User: What surface does this 86-residue minibinder cover on its target, a bacterial SnoaL-like domain-containing protein?

Target: MQQVLGQGFYGADYALTTNIQRDGHARRVDCNARLWRDAMNEQAIREALNTHWRASADGDLDAEHTIYADDAICDYPQSGERIHGRINLQALRGHHPGKPSGFAIRRIQGEGNLWITEYTINYQGRIAYTVSVMEFREGKVVHETQYFADPFEAPDWRSQWVERTA

Starting binder: EEEEDENADEIVKDEDGKFPISKRNFRENVRSKAKVIMAMMMGVMDQMEDGLESGDGSKKAMMLFMMLMMLLMMLMMELMKVLMMN

Backbone model:
Amino acid sequence: MQQVLGQGFYGADYALTTNIQRDGHARRVDCNARLWRDAMNEQAIREALNTHWRASADGDLDAEHTIYADDAICDYPQSGERIHGRINLQALRGHHPGKPSGFAIRRIQGEGNLWITEYTINYQGRIAYTVSVMEFREGKVVHETQYFADPFEAPDWRSQWVERTA
Amino acid sequence: EEEEDENADEIVKDEDGKFPISKRNFRENVRSKAKVIMAMMMGVMDQMEDGLESGDGSKKAMMLFMMLMMLLMMLMMELMKVLMMN
């Protein structure tokens, strides 16, 4: 199995028009190699994110922070804060005064190196609606931006256009 | 164009049965694995086509066919996970 899997997916020479029949097959092999690499990258990142969020929910700070590059930057735009480096980020999160009672992933979605997670953190009944935007480089997060939103009452002026979900 | 499942935001457990995720996210986890398997299958089919054109490789063809069948079984198992999560 190993030999066959490696043979079908490498080579990145894209020639456009010569030797149409051979070029057609060679182009399909090159396209399949790119599809394989893209699929493997997506799966690797998705697994890393699933591990990261589970570690975050469990309070496992070491496992949570393995996803980051040493020099990763994390921005909190709502407070105007920037955290430099994985060590600083982990220390900050380890001193968080709140203790989550629940955690749920709504969506993890991305393309290439840009990934977004929508999720909720339950702090003993207070729900934080959270978005994480992550940029990857060589399989590690080099930049993350996080938004944290408190719930608010649905205002009456919108009632004719909305359906209530909660 | 995709029809949204009414229950896509319903929280379920992940594939390990341990972590709360939406049905949407469960399906995307499975879809991501299926894409890898499908890409492997396409590569095997290309190798089989190369072997037929060169005219040599009955052992290679048998090995590639067995790998294709195993990959198809893996893909079916991943898709069954989505069907069984309800």

Model: It covers a helical stretch, from target H25 to A57, and a strand, F103 to I108. The binder's first helix lies along the former, and a short binder strand pairs with the latter. All structures here are computed, so every effect on binding is a prediction, not a measurement.

User: The first trial changes the binder's D to H at position 9, N to A at 29 and A to V at 39. Which binds more tightly, variant or parent sequence?

Model: The parent sequence, by a large predicted margin. The variant has no reliable pose. The changes remove D9's salt bridge to target R106 and N29's hydrogen bond to target N50, and add bulk against target W36. Any could be responsible.

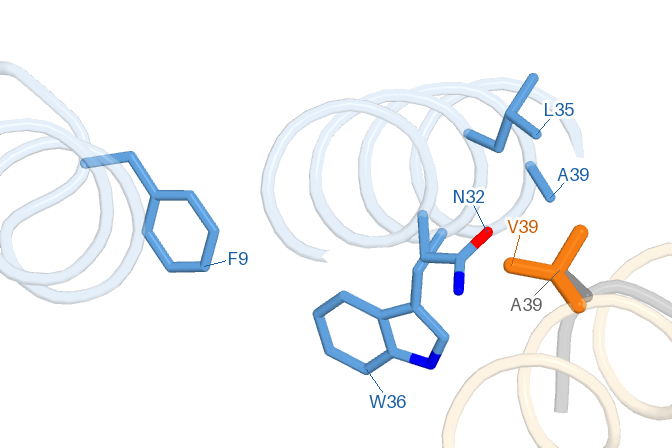
A to V at position 39 near target L35 and W36, with the old side chain gray, the new one orange and target residues blue. Each close-up shows one of several predicted models, with close polar atoms joined by dashes; the text goes by what most predictions agree on, which may be fewer bonds.

User: How do S to T at 22, N to Q at 25 and A to V at 39 compare with the parent sequence?

Model: The variant probably underperforms it. T22 keeps the strand pairing, Q25 trades packing on target I105 for R107, and V39 also reaches target L35. However, the pose shifts and binder N29 loses its bond to target N50, which may outweigh the new contacts.

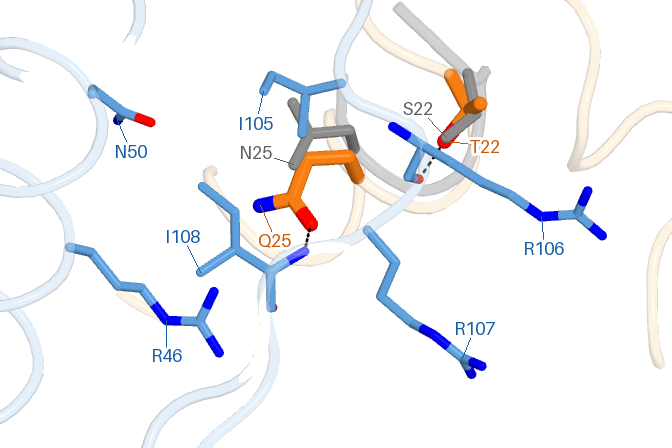
N to Q at 25 and S to T at 22, near target I105 to I108.

User: Do S to A at 22 and D to E at 46 impair binding?

Model: Yes, predicted binding suffers greatly, and no dependable pose emerges. Binder S22 hydrogen-bonds to the backbone of target R106, while D46 engages target R28, V29 and N32. Losing the hydroxyl or lengthening the acid could each spoil the fit.

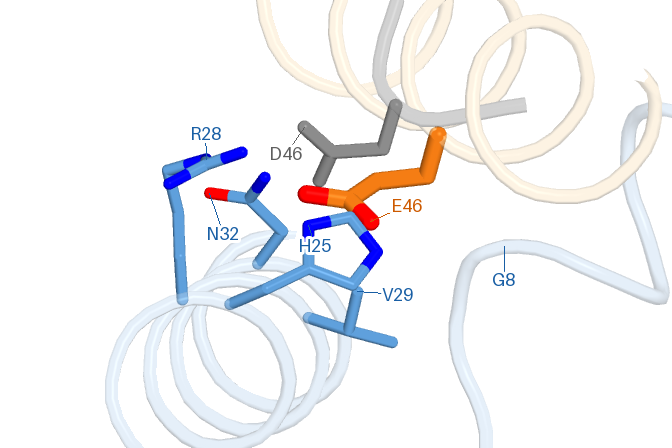
D to E at 46, laid onto the parent pose near target R28, V29 and N32.

User: True or false: D to K at 9 with S to D at 32 favors binding.

Model: False; the pair is predicted to disfavor it strongly, leaving the pose uncertain. Lysine reverses the charge facing target R106. Aspartate replaces a serine bonded to target Q43 and brings an acid near target E42. Repulsion is plausible at both sites.

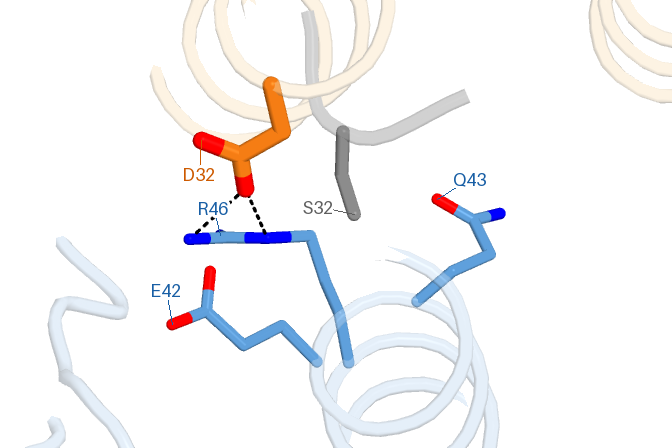
S to D at 32, near target E42, Q43 and R46.

User: Beneficial, detrimental or neutral: S to Q at 32, E to Y at 49 and M to V at 67?

Model: Detrimental, as modeled, with no trustworthy pose. Glutamine may fit less well than serine against target Q43, and tyrosine cannot keep the salt bridge to target R28. Binder M67, in the second helix, has no stable target contact to lose.

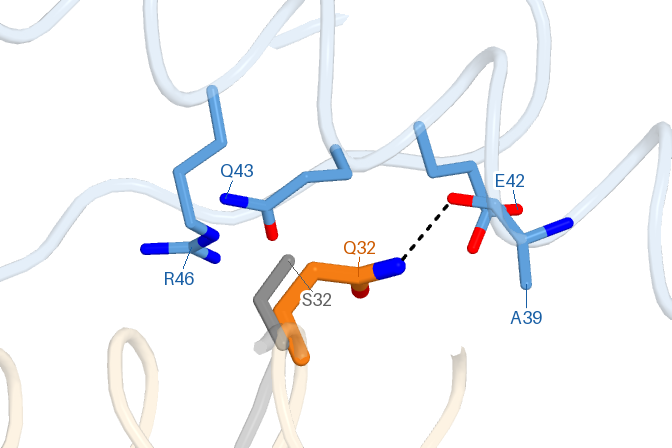
S to Q at 32, near target E42, Q43 and R46.

User: Gain, loss or no change from D to G at 9 and M to I at 40?

Model: A predicted loss. Glycine gives up the loop's salt bridge to target R106. Binder M40 rests on target L5 and W36, whereas the shorter, branched isoleucine only grazes W36. Both losses may contribute.

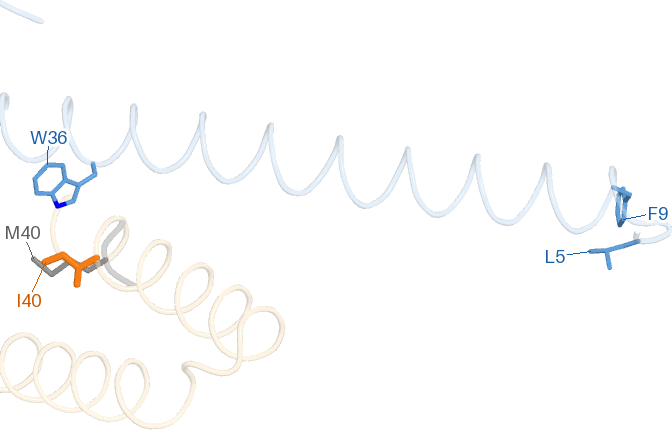
M to I at 40, near target L5, F9 and W36.

User: With D to E at 16, K to L at 18 and E to P at 49, does the variant or the parent sequence bind more tightly?

Model: Neither; they look equivalent in the predictions. The longer E16 reaches from its loop to form a salt bridge with target R54, while P49 loses the one with target R28. These may cancel. Neither K nor L at 18 holds a target contact.

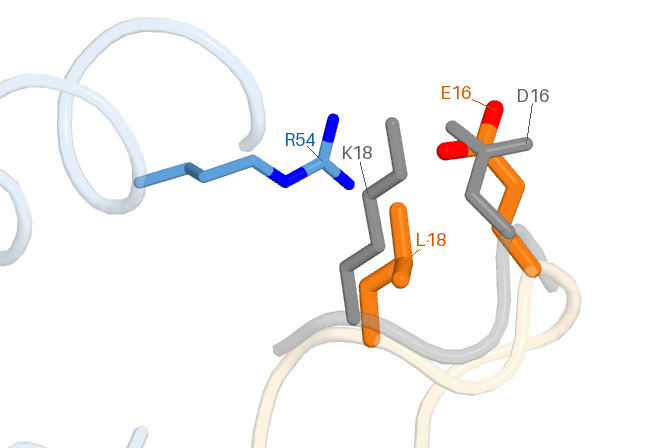
D to E at 16 and K to L at 18, near target R54.

User: How do K to E at 18 and M to L at 38 affect the binder?

Model: The variant probably outperforms the parent sequence and replaces it, carrying both changes forward. E18 gains a salt bridge to target R54, where lysine offered a like charge. That is the likelier explanation, since position 38 makes no lasting target contact either way, but neither change is tested alone.

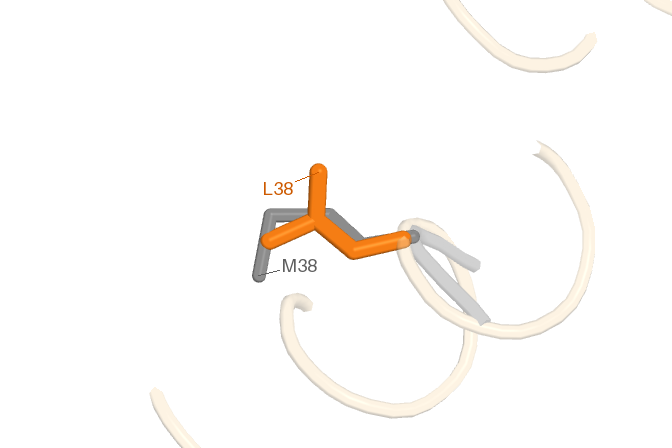
M to L at 38, with no target residue close enough to draw.

User: Do E to P at 28, S to G at 32 and V to I at 36 weaken binding?

Model: Yes, severely in the prediction, and the pose is unresolved. In the parent sequence, these positions respectively form a salt bridge with target R46, hydrogen-bond to Q43 and nestle against A39, M40 and Q43. Proline and glycine may also destabilize the binder helix that carries all three.

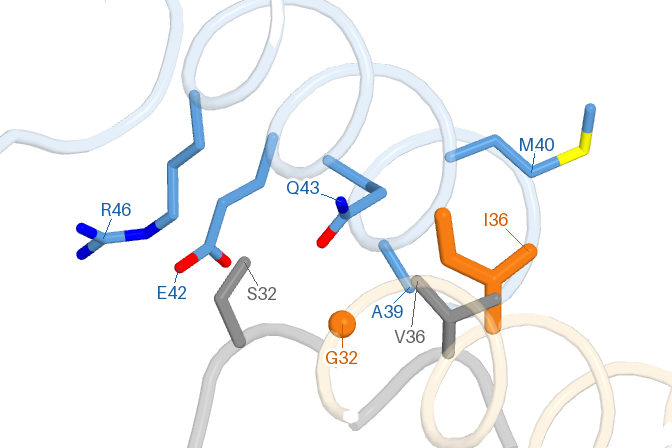
V to I at 36 and S to G at 32, near target A39, M40 and Q43.

User: True or false: E to D at 49 with D to E at 50 favors binding.

Model: False; predicted binding is about the same. D49 keeps the salt bridge to target R28, and E50 still touches target H25 without the hydrogen bond. This end of the helix seems tolerant of either acid.

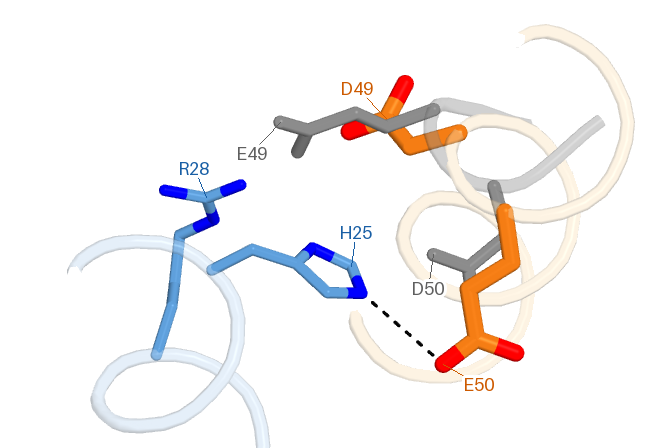
E to D at 49 and D to E at 50, near target H25 and R28.

User: Which label fits S to N at 22, E to L at 28 and A to F at 39: beneficial, detrimental or neutral?

Model: Detrimental, by a wide computed margin, with no credible pose. Asparagine alters the bonding partner of target R106, leucine cannot form the salt bridge to target R46, and phenylalanine may crowd target W36. Their effects cannot be separated.

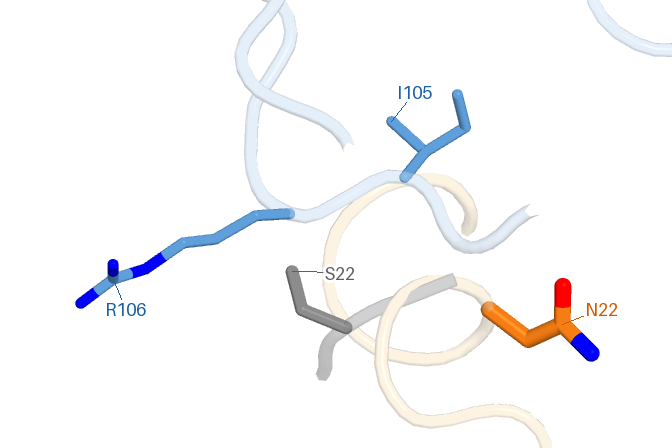
S to N at 22, laid onto the parent pose near target I105 and R106.

User: Gain, loss or no change from N to V at 25, E to D at 28 and G to I at 51?

Model: A predicted gain, and all three enter the parent sequence. V25 trades a hydrogen bond to the backbone of target I108 for packing against I105, R107 and I108, plausibly suiting this partly nonpolar patch. Binder D9 and R24 also add contacts with target R106. D28 loses the salt bridge to target R46, and position 51 stays free of persistent target contacts. No single change can take the credit.

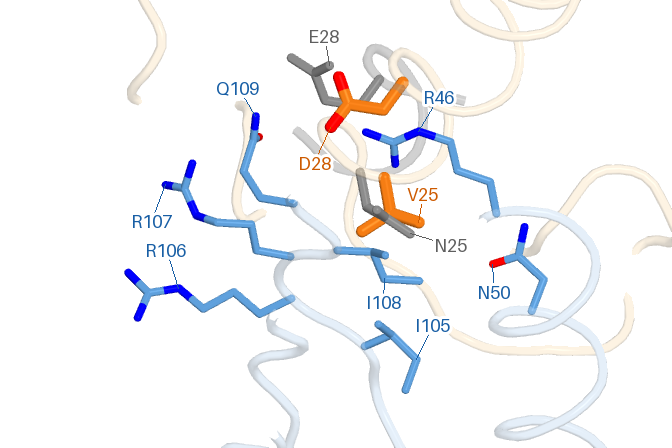
N to V at 25 and E to D at 28, near target R46 and I105 to I108.

User: Take D to S at 9 and R to V at 24. Which binds more tightly, variant or parent sequence?

Model: The parent sequence is predicted to be far tighter. S9 loses the salt bridge to target R106. V24 loses arginine's hydrogen bond to that residue's backbone and its packing on target R107, and the pose moves. Those contacts may matter more than relieving the nearby like charges.

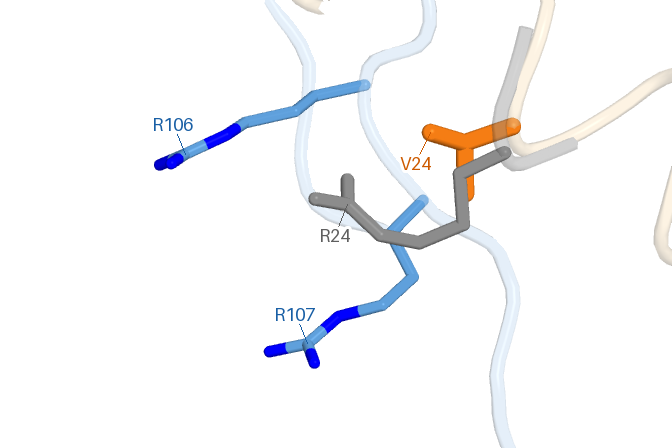
R to V at 24, near target R106 and R107.

User: How do V to A at 25, V to Q at 36 and D to T at 50 fare?

Model: They probably underperform the parent sequence by a lot. A25 only brushes the target strand, Q36 loses contact with target A39, and T50 lets go of target H25. Poorer nonpolar packing is one likely cause.

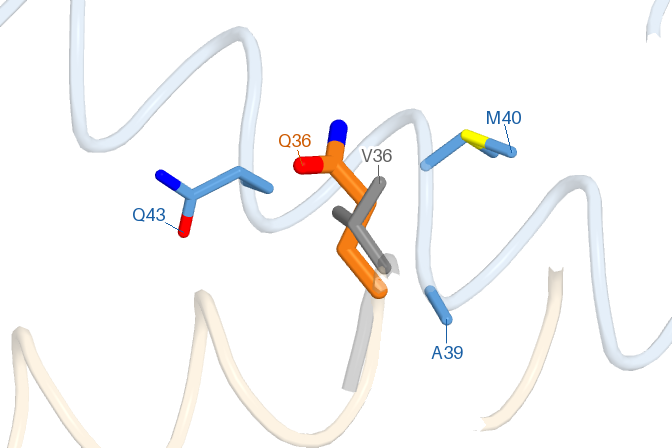
V to Q at 36, with the old binder laid onto the new pose near target A39, M40 and Q43.

User: Do N to W at 29 and V to L at 36 impair binding?

Model: Yes, the predicted drop is large. W29 exchanges the hydrogen bond to target N50 for packing on R46 and E47, while L36 keeps target A39 and M40 but loses Q43. The extra bulk may seat the helix less well.

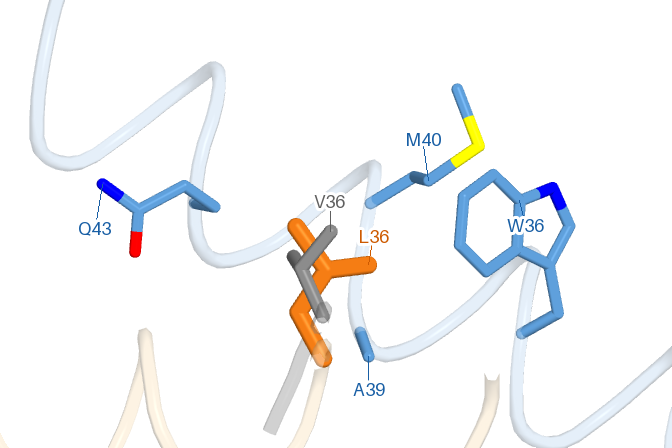
V to L at 36, near target W36, A39, M40 and Q43.

User: Which design is best overall?

Model: The one with E18, V25, D28, L38 and I51. It is predicted to bind far better than the start, with a confidently modeled interface, though there binder D14 supplies the salt bridge to target R54 rather than E18.

Final binder: EEEEDENADEIVKDEDGEFPISKRVFRDNVRSKAKVILAMMMGVMDQMEDILESGDGSKKAMMLFMMLMMLLMMLMMELMKVLMMN

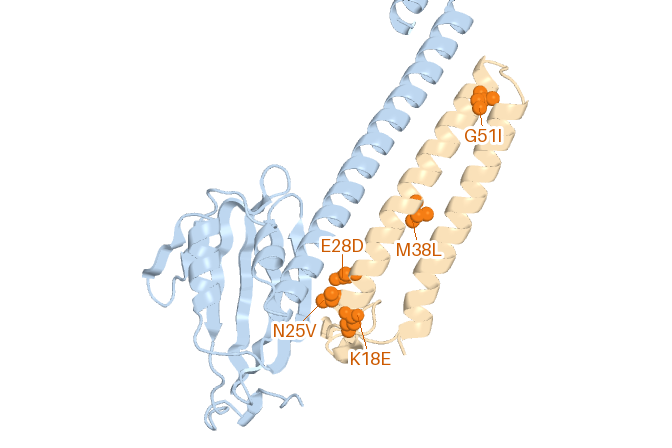
The final complex, with the target pale blue, the binder pale orange and side chains that differ from the start as orange spheres.

User: What does this target want from a binder?

Model: The predictions favor pairing with the backbone of target I105 through binder P20 and S22, flanked by nonpolar F19, I21 and V25. They favor acids facing the target's arginines: D9 at R106, a loop acid near R54, and D or E at 49 near R28. Binder R24 holds the target strand despite its charge.

Along the binder helix, they favor small polar N29 and S32 against target N50 and Q43, compact V36 against target A39 and M40, A39 against target W36, and D46 against target N32.

They argue against removing the acid at 9, replacing S22 or S32, enlarging 36 or 39, and putting proline or glycine mid-helix. Every trial combines changes, so these preferences remain inferences.